Residue replacements in a nanobody designed against Cmr5

The target is the bacterial CRISPR type III-B/RAMP module-associated protein Cmr5: MCGETIMSNNTMIRGLQQGRASFAYEYANQIDDKLKNKFKSLAKSFPMLVKTNGLGAAVAFLFSKKDKEMGMYKLVGDSIVEWLKKDDRYKNYGLERLTDLKSLAEGAIKLNSPEYRALTIEILAFFNWLRRFAEGLAEDKK

The starting nanobody, numbered sequentially rather than by an antibody scheme: QVQLVESGGGLVQAEGSLRLSCLVSGDAFNKYMLGWYRQAPGKQREFVARIFSKLSIAYADSVRGRFTISKDNSKKTLYLQMGSLQPEDTAVYYCRLKYGDTYWGQGTQVTVSS

Predicted starting complex, target first:
């Protein structure tokens, strides 16, 4: 029996964390050099926006600026949408559908309290990886 | 090894349309963030459009509303549908992929006559 058909809770948790890290690296590694510093700055500050203003307001902020800065705000918001679309994981958090930042913001405000909290934790966990890779890949070295 | 081959350029009248194609060799085409850039004579290469997925598309201000970027994963092909073309759109158009290194196609000439 191969390991890909049976997973323990520890294996599933490790798989999810590896999936976050792998996707965050792949996404950040493809950001235009001209945008890397601004992407890094927004990726580093976004968790605080979520903690201070709530997930719905933070996502709405990204959506309101989606056409600014060559789509840099949209790039940050789309990282969330693309991650949650992968393997339909948005369904694990009670979202009925996910197509874009707007649908994420609309869906998030309709969640019950446990679902909203779980989604917030997931997005913060994702940004722990995204901001670190964004920082490393936007090397301002010497 | 990734290779990018553009096609579809040519001469077109103002207000006309063209569709550019970029065939991308390599595995995992659907995972790449792909883009179109252009370079007019005597100018620096500039961003035109970017796509990660149909959920994740961005355009330069100068082309928003006139150009449409898309891709077909089964054909491993990136597209740029250009409408309402103006002489200022005259340039060599390049397909671009960045993953660690940056990969460019050979470019395809678009000339818009007034």
């Amino acid at each position: 029996m191969c390991g890909e058909t049976i997973m323990s809770n520890n294996t599933m948790i490790r798989g999810l964390q590896q999936g976050r890290a792998s996707f965050a690296y792949e996404y950040a590694n493809q950001i235009d050099d001209k945008l890397k510093n601004k992407f890094k700055s927004l990726a580093k500050s976004f968790p605080m926006l979520v903690k201070t203003n709530g997930l719905g307001a933070a996502v709405a902020f990204l959506f309101s600026k989606k056409d600014k800065e060559m789509g840099m705000y949209k790039l940050v918001g789309d990282s969330i949408v693309e991650w949650l679309k992968k393997d339909d994981r948005y369904k694990n958090y009670g979202l009925e559908r996910l197509t874009d930042l707007k649908s994420l913001a609309e869906g998030a405000i309709k969640l019950n309290s446990p679902e909203y909290r779980a989604l917030t934790i997931e997005i913060l966990a994702f940004f722990n990886w995204l901001r670190r890779f964004a920082e490393g890949l936007a090397e301002d070295k010497k | 090894q990734v290779q990018l081959v553009e096609s579809g350029g040519g001469l077109v009248q103002a207000e006309g349309s063209l569709r550019l194609s970029c065939l991308v060799s390599g595995d995992a085409f659907n995972k790449y963030m792909l883009g179109w850039y252009r370079q007019a004579p005597g100018k620096q290469r500039e961003f035109v459009a970017r796509i990660f997925s149909k959920l994740s598309i961005a355009y330069a201000d100068s082309v928003r509303g006139r150009f449409t970027i898309s891709k077909d994963n089964s054909k491993k092909t990136l597209y740029l549908q250009m409408g309402s073309l103006q002489p200022e759109d005259t340039a060599v158009y390049y397909c671009r992929l960045k993953y660690g290194d940056t990969y460019w196609g050979q470019g395809t000439q678009v000339t818009v006559s007034s």

All structures and outcomes described here are computed predictions, and none has been checked in the laboratory.

1. The first mutant carries S53->P in the nanobody's CDR2, where serine hydrogen-bonds to target E82. It ranks far worse than the starting design, which remains the parent sequence. No reliable binding pose emerges. Proline has no hydroxyl to offer E82 and restricts the backbone, so it may cost both the bond and the loop's shape.

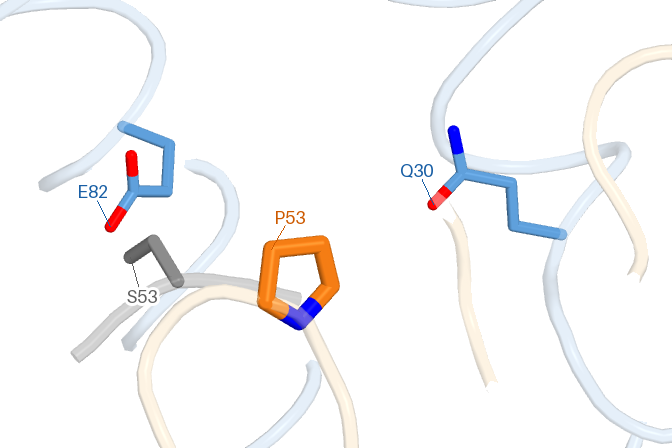
S53->P near target Q30 and E82, with the old side chain in gray, the new one in orange and target residues in blue. Only one of the repeated predictions is pictured each time, with dashes for its possible hydrogen bonds; some don't hold up in repeat predictions, and the text doesn't count them.

2. R50->F replaces a CDR2 arginine that hydrogen-bonds to the backbone of target M70 and rests against target L75. This mutant ranks far worse, and its position on Cmr5 is uncertain. Phenylalanine supplies hydrophobic surface, but its side chain cannot donate a hydrogen bond, a plausible reason for the drop.

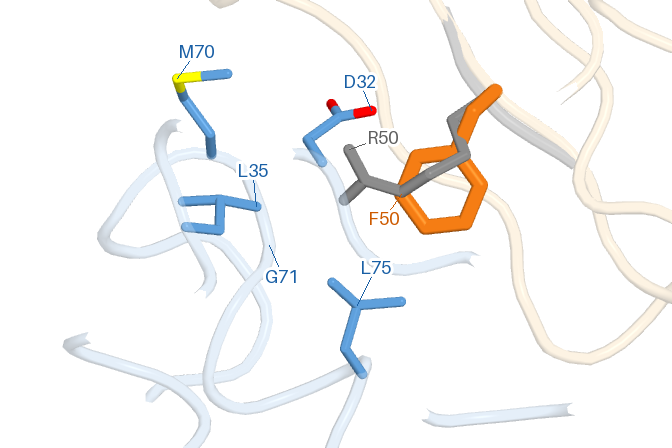
R50->F overlaid on the parent's pose, with target D32, L35, M70, G71 and L75.

3. R50->Y exchanges the same arginine, with its contacts to target M70 and L75, for a ring bearing a hydroxyl. The result ranks far worse than the parent sequence. Tyrosine can donate a hydrogen bond, yet no convincing complex is predicted, suggesting that the site needs arginine's flexible reach or positive charge.

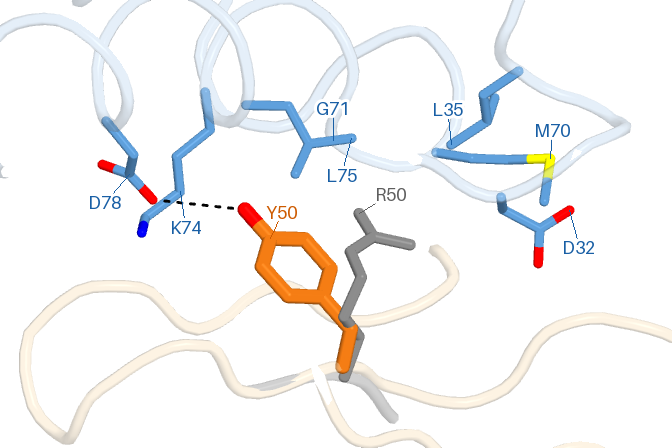
R50->Y among target residues including M70, G71, K74, L75 and D78.

4. L55->I alters a CDR2 leucine lying against target K85 and T99. The mutant ranks far better and becomes the parent sequence. Isoleucine keeps both contacts, adds target V81 and E82, and forms a hydrogen bond from its backbone to target K74. Nanobody R96 also settles against target D32. Branching closer to the backbone may help the side chain fit along the target helix, at least in this sequence background.

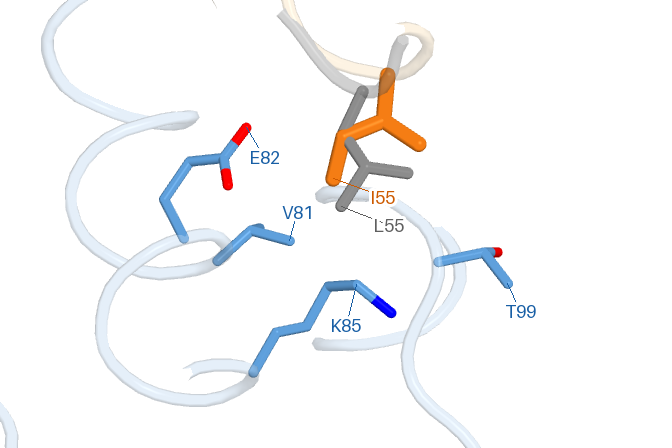
L55->I beside target V81, E82, K85 and T99.

5. R50->S/T102->V changes the arginine that contacts target M70 and L75, together with a CDR3 threonine that only grazes target D33. Together they rank far worse. The nanobody cannot be placed with confidence, and the two effects cannot be separated, although serine is probably too short to do the arginine's job.

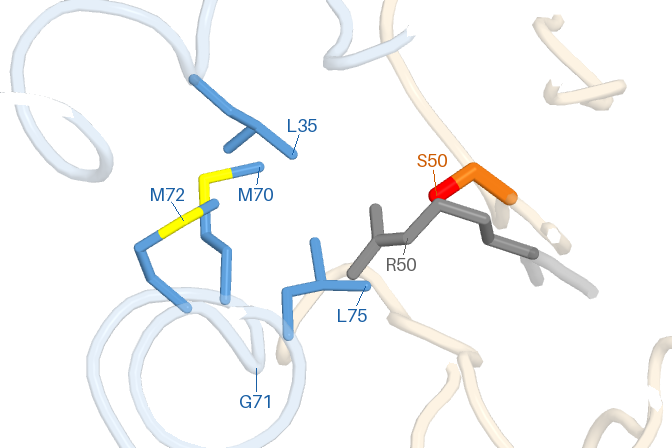
R50->S with target L35, M70, G71, M72 and L75.

6. A58->F enlarges a CDR2 alanine that hardly reaches target M70 and G71. It ranks better, so F58 joins I55 in the parent sequence. The ring lies against target D67, M70 and G71, probably filling space along this loop that alanine leaves empty. Nanobody R50 gains a hydrogen bond to the backbone of target G71, and the backbones of nanobody G100 and target N29 bond to each other. Meanwhile, nanobody R64 and R96 lose their close packing with target D67 and D32, respectively.

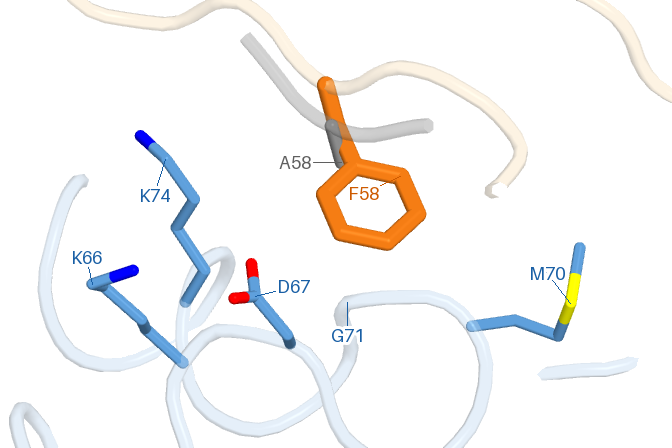
A58->F beside target K66, D67, M70, G71 and K74.

7. R50->D/Y99->W replaces the arginine, now bonded to the backbones of target M70 and G71, and a CDR3 tyrosine resting on target Q30. This pair ranks far worse and yields no dependable pose. Aspartate reverses the charge and cannot donate to backbone carbonyls, which fits the other results at position 50. Tryptophan's own effect remains unknown.

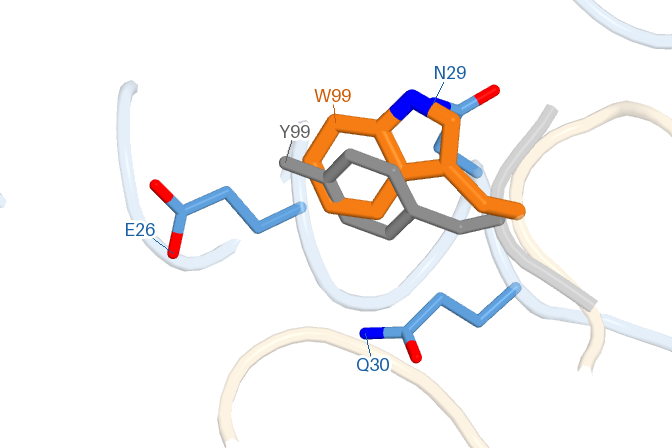
Y99->W overlaid on the parent's pose, near target E26, N29 and Q30.

8. N30->D puts a negative charge at a nanobody CDR1 position with no lasting target contact. The ranking is essentially unchanged, and the parent sequence keeps asparagine. Aspartate also stays clear of Cmr5, which probably explains the tolerance. A hydrogen bond appears between the backbone of nanobody I57 and target K74, without evident benefit.

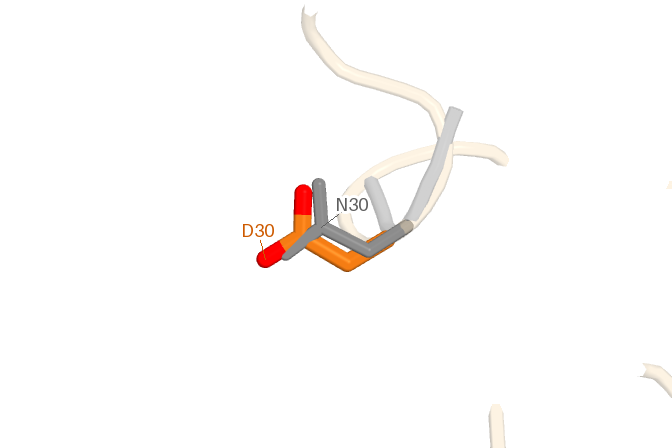
N30->D, with no target residue near enough to be drawn.

9. K98->M replaces a CDR3 lysine that lies against target Q30 and I31 and forms a salt bridge with target D33, while sitting near the like charge of target K141. The mutant ranks far worse. Methionine merely brushes Q30. Removing the charge should relieve any repulsion from K141, but the salt bridge and packing appear to matter more.

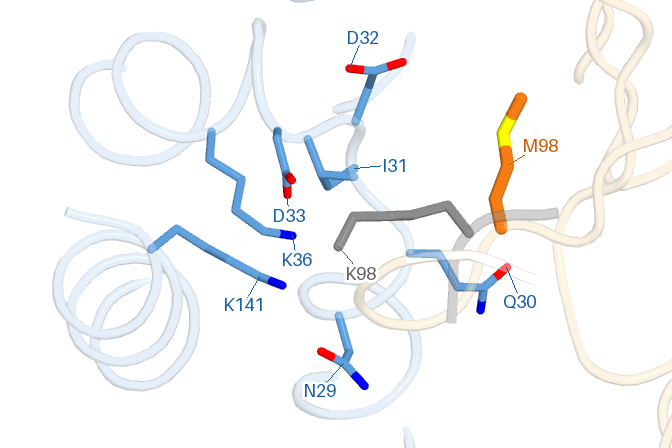
K98->M among target residues including Q30, I31, D33 and K141.

10. I55->L/G100->T restores leucine where isoleucine touches target V81, E82, K85 and T99, and replaces a CDR3 glycine whose backbone bonds to target N29 and K141. It ranks about level with the parent sequence, and neither replacement is kept. Leucine touches the same residues as isoleucine, while threonine hydrogen-bonds to N29 in place of glycine's backbone bonds. The backbone of nanobody I57 bonds to target K74, and nanobody K98 loses its salt bridge to target D33. Given the large effect in mutant 4, either threonine offsets the reversal or isoleucine matters less once F58 is present; the contacts do not settle this.

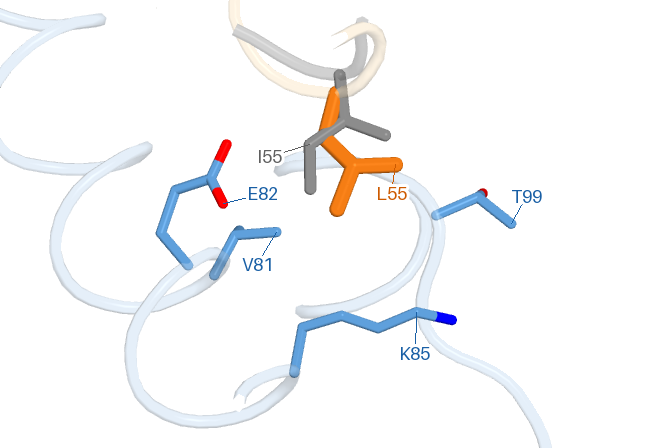
I55->L next to target V81, E82, K85 and T99.

11. Y32->F removes the hydroxyl from a nanobody CDR1 tyrosine in faint contact with target Q30. The mutant ranks about the same and is not carried forward. Phenylalanine meets Q30 just as lightly, so the hydroxyl seems to contribute little.

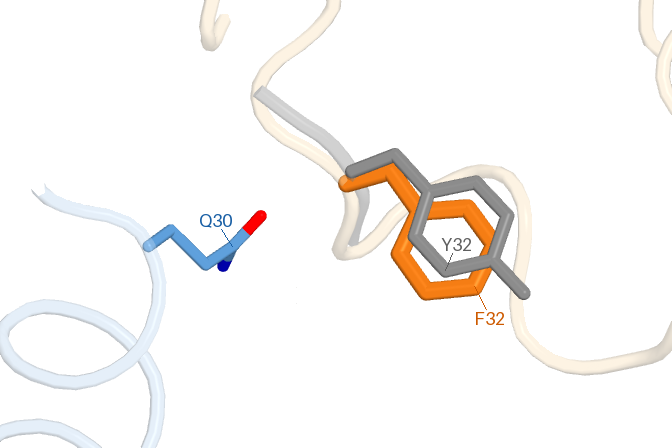
Y32->F near target Q30.

12. K98->Y puts an aromatic ring in place of the lysine that contacts target Q30 and I31 and pairs with target D33. It ranks far worse. Tyrosine retains only the Q30 contact, and neighbouring nanobody Y99 loses its own packing there. As with methionine, uncharged bulk appears to be a poor substitute for a positive charge within reach of D33.

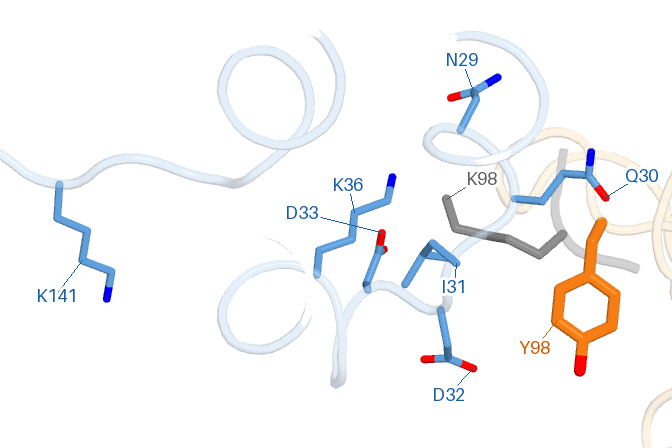
K98->Y with target residues including Q30, I31, D33 and K141.

13. F58->H changes the ring that covers target D67, M70 and G71. Against the parent sequence, this ranks far worse, with no trustworthy pose to inspect. Histidine is smaller and more polar, and may be costly to bury beside methionine. Since alanine allows a defined complex here, polarity is a likelier explanation than size alone.

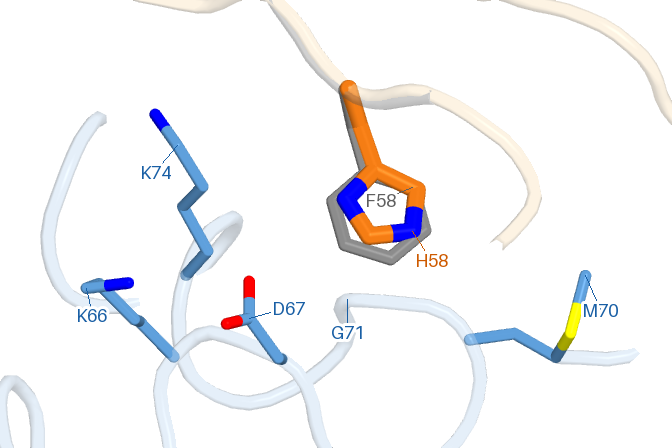
F58->H overlaid on the parent's pose, with target K66, D67, M70, G71 and K74.

14. R96->G/Y99->N replaces two CDR3 residues, the arginine that forms a salt bridge with target D32 and the tyrosine on target Q30. The double mutant ranks far worse. The nanobody shifts on Cmr5, with glycine making no stable contact and asparagine just skimming D32. The backbones of nanobody K31 and M33 lose their hydrogen bonds to target Q30, and nanobody Y37 loses its bond to target D32. One or both original side chains probably help hold this wider network in place.

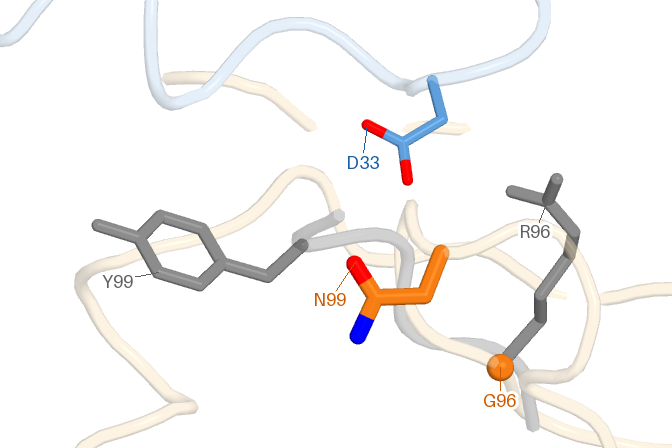
R96->G/Y99->N near target D33, with the parent nanobody overlaid on the mutant's pose.

15. K54->E/Y99->F reverses the charge of a CDR2 lysine with no persistent target contact and removes the hydroxyl from the tyrosine on target Q30. This mutant ranks better, and both replacements enter the parent sequence. Phenylalanine lies against target E26 as well as Q30, while the new glutamate finds no steady partner. Nanobody K31 gains packing with target E26, and nanobody I55 with target D100. The ring may sit more snugly, or the charge reversal may act indirectly, so neither replacement can take the credit alone.

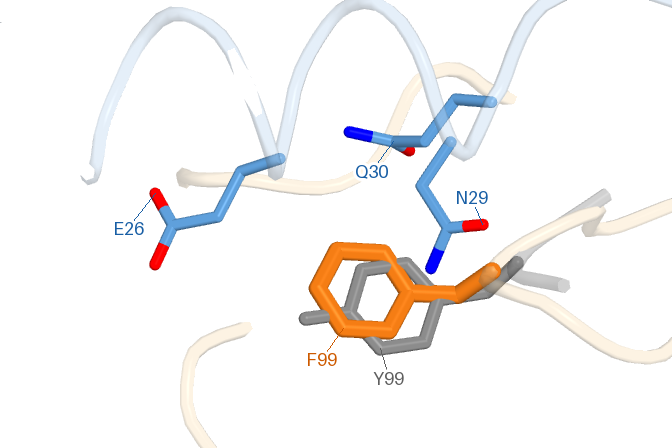
Y99->F beside target E26, N29 and Q30.

16. M33->N replaces a CDR1 methionine that nestles among target Y27, Q30 and L75 and bonds to Q30 through its backbone. The result ranks far worse. Asparagine stays on Q30 and adds hydrogen bonds to that residue's backbone and to target D32, but gives up Y27 and L75. Nanobody R50 trades its bond to target G71 for a salt bridge with D32, and nanobody F52 gains contact with target Q30 and I31. Framework residues Y37 and F47 lose their hold on target D32 and M70, respectively. The new polar contacts apparently cannot repay the lost hydrophobic packing and the rearrangement around it.

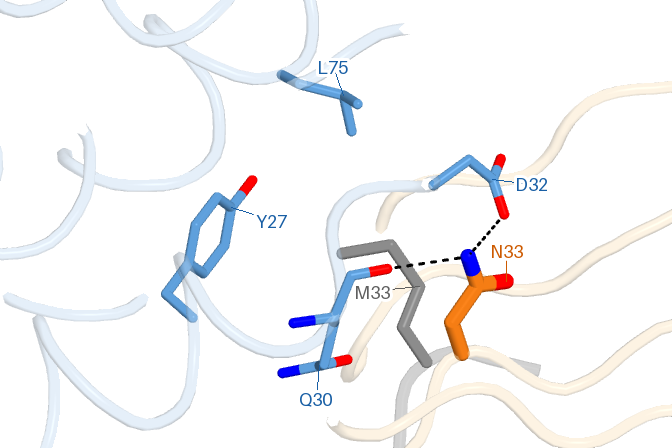
M33->N among target Y27, Q30, D32 and L75.

17. F99->L swaps the ring on target E26 and Q30 for a smaller aliphatic side chain. The ranking hardly moves, and the parent sequence retains phenylalanine. Leucine keeps only Q30, nanobody K98 gains packing with target D33, and the backbone bond between nanobody G100 and target N29 disappears. An aromatic ring therefore seems dispensable here.

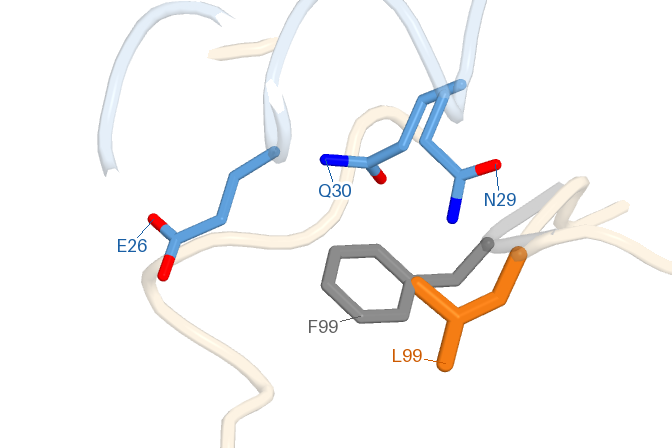
F99->L near target E26, N29 and Q30.

18. Y32->T/G100->R changes the tyrosine at the fringe of target Q30 and the glycine whose backbone pairs with that of target N29. The mutant ranks far worse. Threonine and arginine make only glancing contact with Q30 and N29, respectively. Nanobody F52 gains contact with target Q30 and nanobody K98 bonds to the N29 backbone, but nanobody K31 loses packing with target E26, as does nanobody M33 with target Y27 and L75. The ring at nanobody position 32 may support CDR1, or arginine may distort CDR3; this pair cannot distinguish the two.

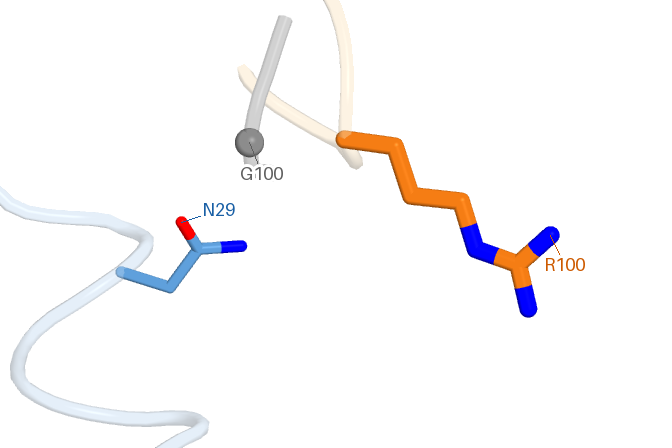
G100->R beside target N29.

The best design overall is mutant 15, which carries L55->I, A58->F and K54->E/Y99->F. It ranks far better than the starting nanobody, and its interface is predicted with confidence.

Its sequence is: QVQLVESGGGLVQAEGSLRLSCLVSGDAFNKYMLGWYRQAPGKQREFVARIFSEISIFYADSVRGRFTISKDNSKKTLYLQMGSLQPEDTAVYYCRLKFGDTYWGQGTQVTVSS

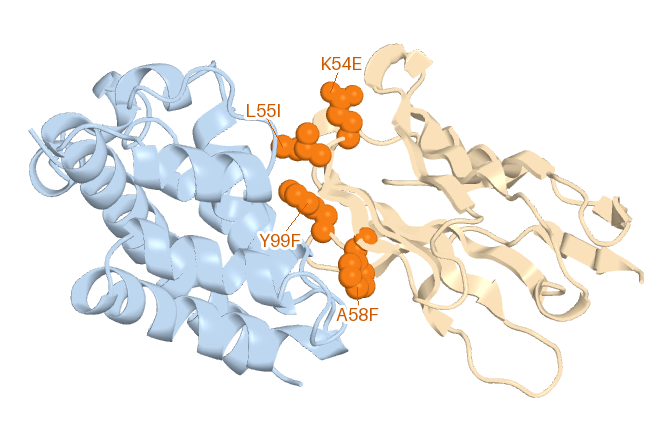
The whole final complex, with Cmr5 in pale blue, the nanobody in pale orange and the side chains that differ from the start as orange spheres.

Against Cmr5, the predictions favor well-fitted hydrophobic side chains supported by specifically placed polar ones. Nanobody M33 covers target Y27 and L75, and nanobody F52 meets target F23, Y27 and E82. Nanobody F58, helped by framework F47, covers the target loop around M70. A branched aliphatic residue suits nanobody position 55, against target V81, E82, K85 and T99, with isoleucine preferred in the only isolated comparison. Either phenylalanine or leucine serves at position 99, over target Q30.

Among the nanobody's polar residues, the predictions favor keeping R50 for the backbones of target M70 and G71, K98 for target D33, and S53 for target E82. R96, paired with target D32, also looks worth keeping, though it is only replaced as part of a pair. The changes to avoid are proline at nanobody position 53, polar replacements at 33 or 58, and loss of the long, positively charged side chain at 50 or 98. Conservative replacements at the edge of the interface, such as N30->D and Y32->F, are expected to make little difference to binding.